# Refining a minibinder against ribosomal silencing factor RsfS

RsfS is a bacterial protein that binds the large ribosomal subunit and keeps it from joining the small one. The site considered here spans exposed strands and their neighboring loops and helices, mixing acidic side chains with hydrophobic ones.

Target sequence: MAIAGKELAIACARAAEEIQAEDICVLDLTGVSTLTDFMVVCSGTSLPHLKAVMRDVEKDVIEKFATSPAQAEGGSDSRWMVLDYIDVMVHVMHQELRDLYGLEDLWAEGKEVEWQDTAE

The binder was a helical protein of 94 residues that faced this site with its third and fourth helices.

Starting binder sequence: ELEEVIREMERAAAANAGNPEIRRRFEEAVRIFRKIREILESGLSRREKIERVKEREAEIEPEIAEARKREDLRELLRLIKRAIFRAQKELFER

All structures and binding outcomes here were predicted by computer, not measured. Each step was built on the best design so far and compared with it.

## Step 1: Arg68→Asn/Phe85→Trp

The thing to know about Arg68→Asn/Phe85→Trp is that it greatly weakened the predicted interaction. On the binder's third helix, Arg68 had formed salt bridges with target Asp37 and Asp87, hydrogen-bonded to the Thr34 backbone and rested against Thr36. On its fourth, Phe85 had lain against target Glu73, Trp80 and Val82.

The variant could not be placed reliably on the target. Asparagine lacks arginine's reach and charge, and tryptophan may have been too bulky, but either replacement could have been responsible. The starting design was retained.

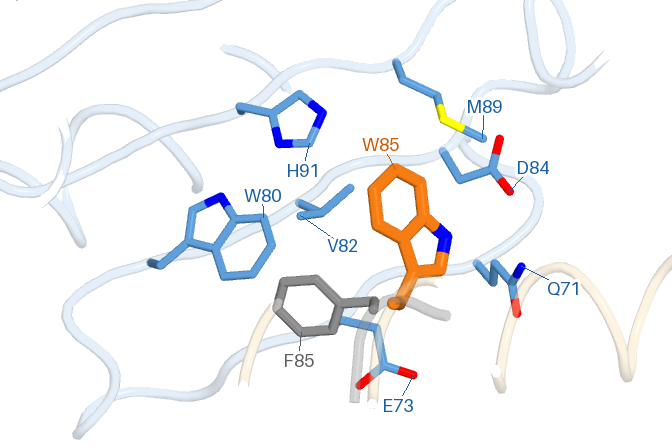
Binder Phe85→Trp near target Glu73, Trp80 and Val82, with the old side chain in gray, the new one in orange and target residues in blue. In every panel, a dashed line is a polar contact in that particular model; the description keeps to bonds found in a majority of the models.

## Step 2: Arg78→Ile

With Arg78→Ile, the binder was predicted to bind more strongly than the best design so far. Like arginine, the isoleucine on the fourth helix touched target Gln71 and hydrogen-bonded to it through the backbone, a bond that needs no particular side chain.

Nearby, binder Leu77 gained contact with target Ile86, and binder Arg82 formed a hydrogen bond to target Gln71. A compact hydrophobic side chain may have let this stretch of helix settle more snugly. Ile78 was carried forward.

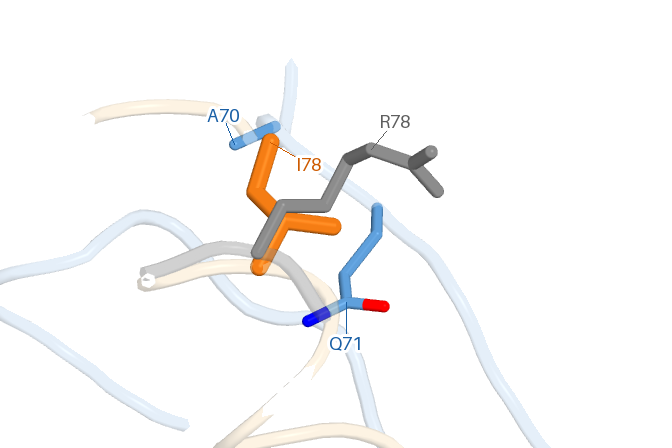
Binder Arg78→Ile beside target Ala70 and Gln71.

## Step 3: Arg86→Tyr/Gln88→Tyr

For Arg86→Tyr/Gln88→Tyr, the predicted outcome was a loss of affinity. At binder position 86, a salt bridge with target Glu73 gave way to a hydrogen bond and packing. At position 88, also on the fourth helix, tyrosine kept glutamine's contact with target Trp80 but traded Tyr101 for Leu106.

Binder Ile78 and Arg82 also lost their hydrogen bonds to target Gln71. The weakened polar attachment may have outweighed any added packing, though the replacements were not separated. Neither was kept.

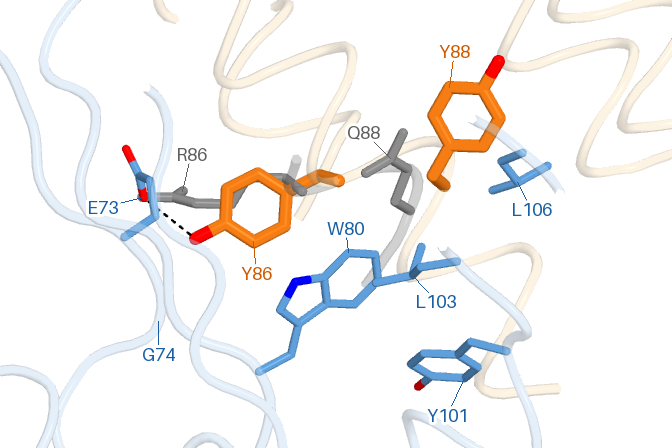
Binder Arg86→Tyr/Gln88→Tyr with target Glu73, Trp80, Tyr101 and Leu106.

## Step 4: Arg68→His

Think of Arg68→His as a downgrade to predicted binding. The histidine hydrogen-bonded to the backbone of target Thr34 and Leu35 and touched Ile86, but the salt bridges with Asp37 and Asp87 disappeared. Histidine is shorter than arginine and mostly uncharged at neutral pH, so it was probably a poor partner for these acidic loops. Arg68 stayed.

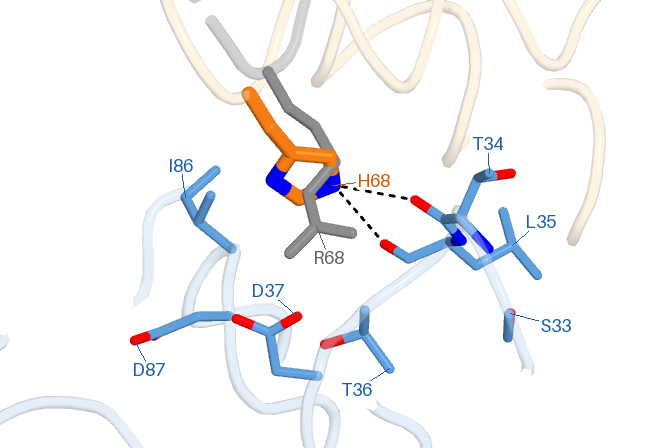
Binder Arg68→His among target Thr34, Leu35, Asp37, Ile86 and Asp87.

## Step 5: Glu63→Asp

In a word, the prediction for Glu63→Asp was neutral. Neither residue at this third-helix position made lasting contact with the target, and the replacement preserved the negative charge. Small packing shifts elsewhere had no clear net effect, and the best design so far was unchanged.

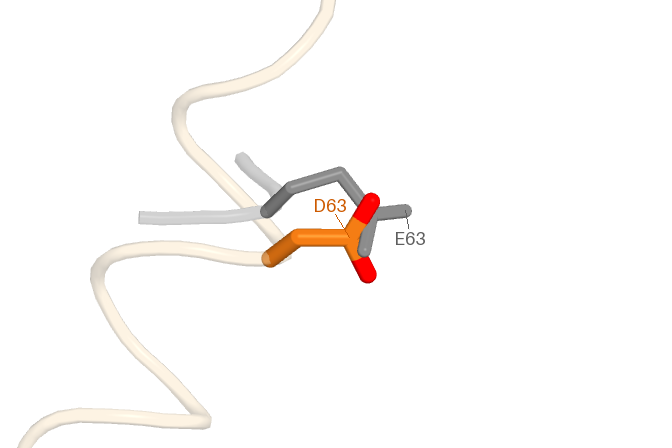
Binder Glu63→Asp, with no target residue near enough to be drawn.

## Step 6: Glu61→Arg/Leu91→Lys

As a result of Glu61→Arg/Leu91→Lys, predicted affinity fell. Binder position 61, on the third helix, only grazed target Thr34 before and after, while position 91, on the fourth, had no steady contact in either form. The contacts did not explain the loss. Replacing leucine with a charged residue might have disturbed the binder's own packing. The pair was dropped.

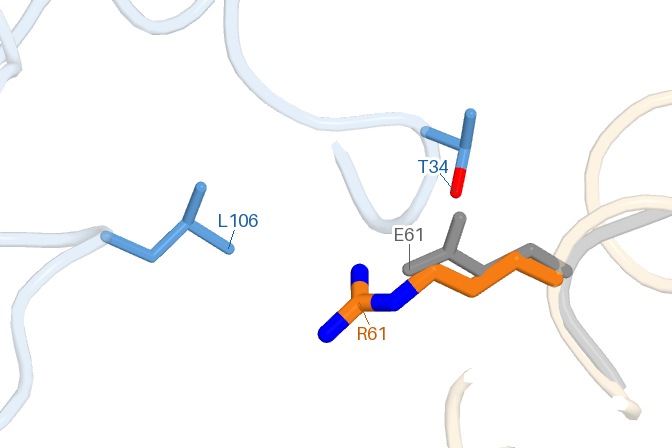
Binder Glu61→Arg, shown with target Thr34 and Leu106.

## Step 7: Phe85→Pro

Phe85→Pro sharply weakened the modelled interaction. No dependable bound arrangement emerged once the binder lost the ring that had covered target Glu73, Trp80 and Val82. Proline also cannot donate the backbone hydrogen bond that a helix needs, so it may have distorted the main binding helix as well as removing packing surface. Phe85 was retained.

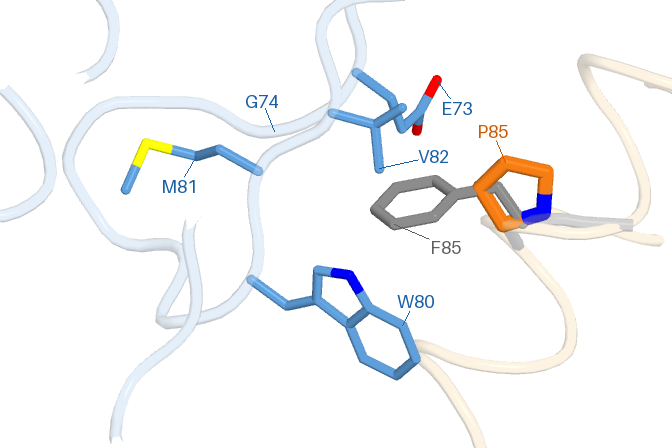
Binder Phe85→Pro facing target Glu73, Trp80 and Val82.

## Step 8: Phe85→Ala/Phe92→Trp

The Phe85→Ala/Phe92→Trp binder was expected to bind far more weakly than the best design so far. Ala85 lost contact with target Trp80 and Val82 and scarcely reached Glu73. Farther along the helix, binder Trp92 met the same target residues as phenylalanine had: Trp80, Leu100 and Tyr101. The hydrogen bonds to target Gln71 also vanished.

Because alanine suits helices, the result suggested that the ring at position 85 mattered in itself, although a cost from Trp92 could not be excluded. Both replacements were discarded.

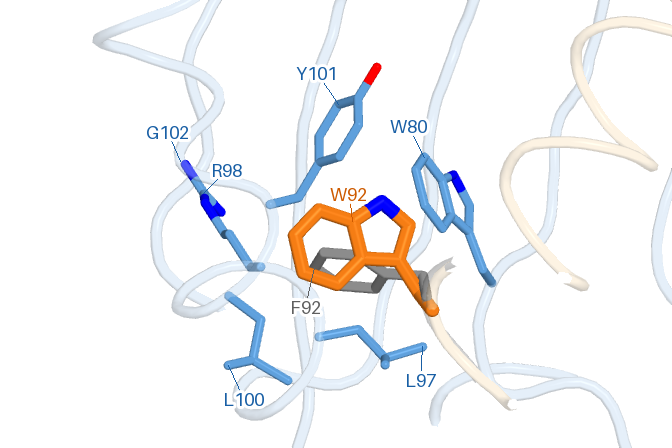
Binder Phe92→Trp beside target Trp80, Leu100 and Tyr101.

## Step 9: Arg74→Glu/Glu93→Lys

The prediction for Arg74→Glu/Glu93→Lys was a large loss of affinity. These replacements reversed charges toward opposite ends of the binder's fourth helix. Arg74 had brushed target Ile86, whereas Glu74 brushed Ala70. Binder Glu93 had hydrogen-bonded to the backbone of target Arg79, whereas Lys93 found no stable partner.

Besides that lost bond, a new negative charge near an acidic part of the target may have hurt. The effects could not be separated, and neither replacement was kept.

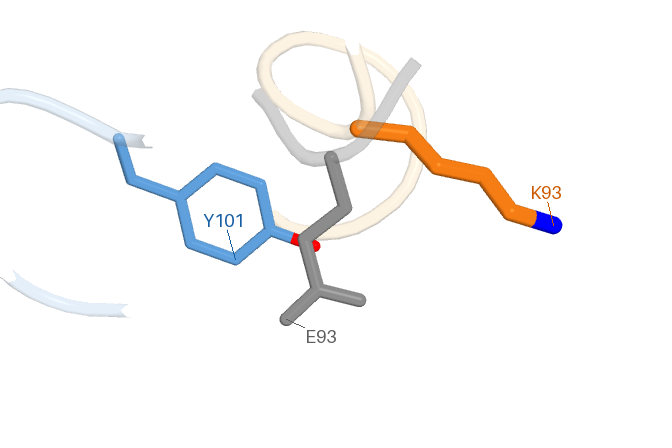
Binder Glu93→Lys with target Tyr101, the old binder laid onto the new pose.

## Step 10: Glu93→Leu

Glu93→Leu was an upgrade to predicted binding. It too gave up the hydrogen bond to target Arg79, but the leucine packed against Leu97 on a target helix. An exposed hydrogen bond competes with water and often contributes little, so burying hydrophobic surface was plausibly the better use of this position. Leu93 joined Ile78 in the best design so far.

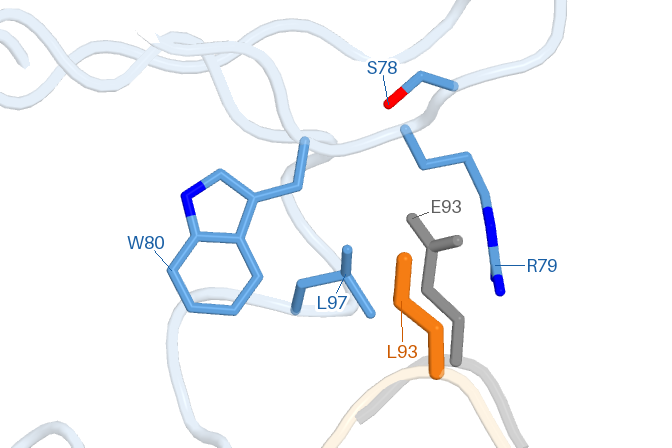
Binder Glu93→Leu near target Arg79, Trp80 and Leu97.

## Step 11: Arg74→Trp

Summed up in a word, the prediction for Arg74→Trp was worse. Tryptophan lay against target Ala70 and Ile86, where arginine had hardly made contact. However, binder Arg68 lost its packing on target Thr36, and binder Gln88 lost its packing on target Trp80. The extra local contact may not have repaid the loss of positive charge or a shift in how the binder sat. Arg74 remained.

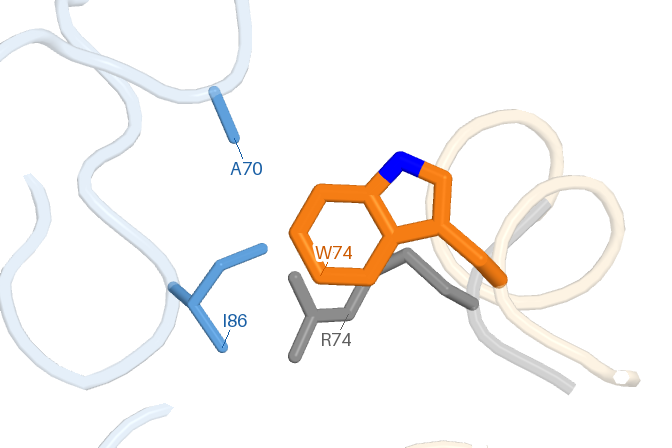
Binder Arg74→Trp beside target Ala70 and Ile86.

## Step 12: Arg68→His

When Arg68→His was made in the design containing Leu93, predicted affinity dropped steeply. Histidine again hydrogen-bonded to the backbone of target Thr34 and Leu35, with no salt bridges to Asp37 and Asp87, and this time it did not pack against Ile86. Losses in both backgrounds supported the inference that this position needed a long, positively charged side chain. Arg68 was kept.

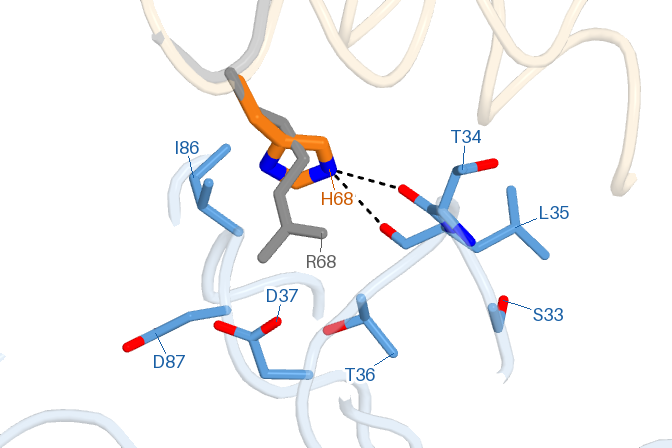
Binder Arg68→His near target Thr34, Leu35, Asp37 and Asp87.

## Step 13: Arg86→His/Gln88→Leu

Arg86→His/Gln88→Leu weakened the computed interaction. Binder His86 offered target Glu73 a hydrogen bond in place of a salt bridge, while binder Leu88 simply preserved the contact with target Trp80. As in step 3, the hydrogen bonds to target Gln71 were lost. Removing Arg86 was the common feature and a plausible cause, but position 88 had changed both times. The pair was set aside.

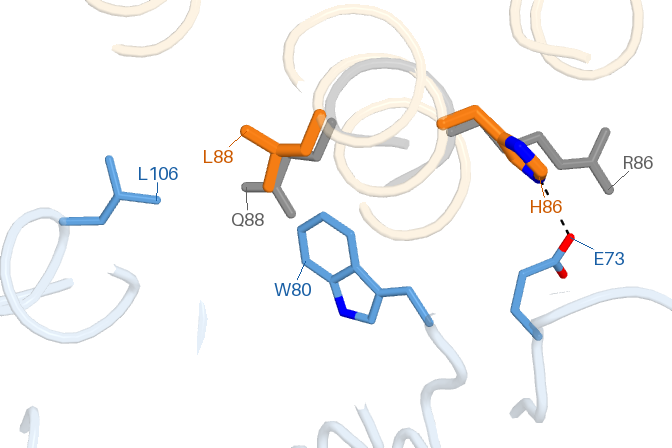
Binder Arg86→His/Gln88→Leu with target Glu73, Trp80 and Leu106.

## Step 14: Arg74→Gln

With Arg74→Gln, the binder was predicted to bind more weakly than the best design so far. Glutamine gave up arginine's faint contact with target Ile86, while binder Ile78 picked up target Ala70. These small changes hardly explained the result. Glutamate, tryptophan and glutamine all removed a positive charge, however, so Arg74 may have attracted acidic target residues at a distance. It stayed in place.

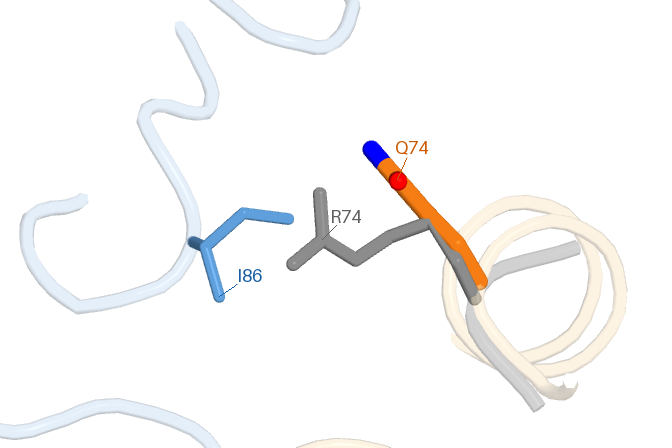
Binder Arg74→Gln near target Ile86.

## Step 15: Arg46→Met/Lys81→Asp

For Arg46→Met/Lys81→Asp, the predicted outcome was a severe loss of affinity. The variant had no convincing position on the target. Binder Arg46, on the third helix, had only skimmed target Leu100. Binder Lys81, on the fourth, had formed a salt bridge with target Asp84, hydrogen-bonded to the backbone of Leu35 and Ile86, and packed against Leu35, Asp84 and Met89.

Aspartate would put a short, negative side chain where a long, positive one had fitted. That made it the likelier cause, though it was not tested alone. Neither replacement was kept.

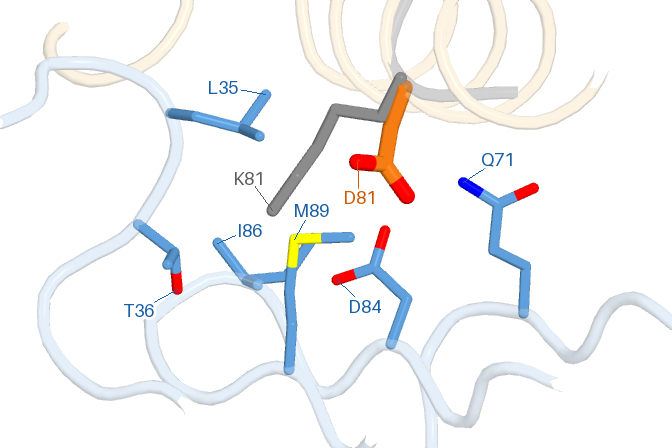
Binder Lys81→Asp near target Leu35, Asp84, Ile86 and Met89, with the variant laid onto the earlier design's pose.

## Step 16: Glu63→Asp/Gln88→Tyr

Think of Glu63→Asp/Gln88→Tyr as an upgrade to modelled binding. Binder Asp63 again had no steady target contact, while Tyr88 kept the contact with target Trp80 and extended to Leu106. Elsewhere, binder Arg47 gained packing on target Tyr101, binder Ile78 on target Ala70, and binder Phe92 on target Gly102.

Asp63 had been neutral in an earlier background, so the tyrosine ring spanning a hydrophobic patch was the likelier, though unproven, source of the gain. Unlike in step 3, Tyr88 was accompanied by Arg86, suggesting that the earlier pair had suffered from losing that arginine. Both replacements were carried forward.

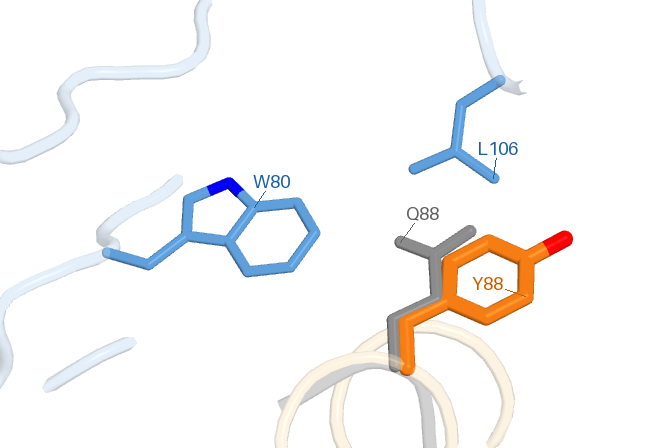
Binder Gln88→Tyr beside target Trp80 and Leu106.

## The resulting design

The best design overall carried Glu63→Asp, Arg78→Ile, Gln88→Tyr and Glu93→Leu. It was predicted to bind far more strongly than the starting binder, and its interface was modelled with confidence.

Final binder sequence: ELEEVIREMERAAAANAGNPEIRRRFEEAVRIFRKIREILESGLSRREKIERVKEREAEIEPDIAEARKREDLRELLILIKRAIFRAYKELFLR

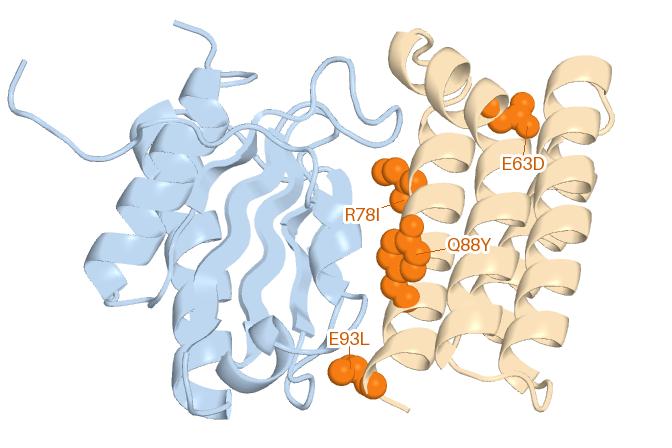
The whole final complex, with the target in pale blue, the binder in pale orange and the side chains that differ from the start as orange spheres.

## What this target wants from a binder

The predictions favored long, positive side chains opposite the target's acids: binder Arg68 at target Asp37 and Asp87, binder Lys81 at target Asp84, and binder Arg86 at target Glu73. The evidence was most direct for Arg68. Binder Arg74 was also preferred, despite making little contact.

They also favored a hydrophobic run along the fourth helix. Binder Phe85, Tyr88 and Phe92 gathered their rings around target Trp80, with Phe85 also covering Val82 and Tyr88 reaching Leu106. On either side, aliphatic residues suited the surface: binder Ile78 at target Ala70 and Gln71, and binder Leu93 at target Leu97.

The predictions argued against neutralizing or reversing those positive charges, and against replacing Phe85, since every variant that did so fared much worse. They also discouraged judging a replacement by added contact alone, because new packing or hydrogen bonds did not make up for a lost positive charge in any variant tried.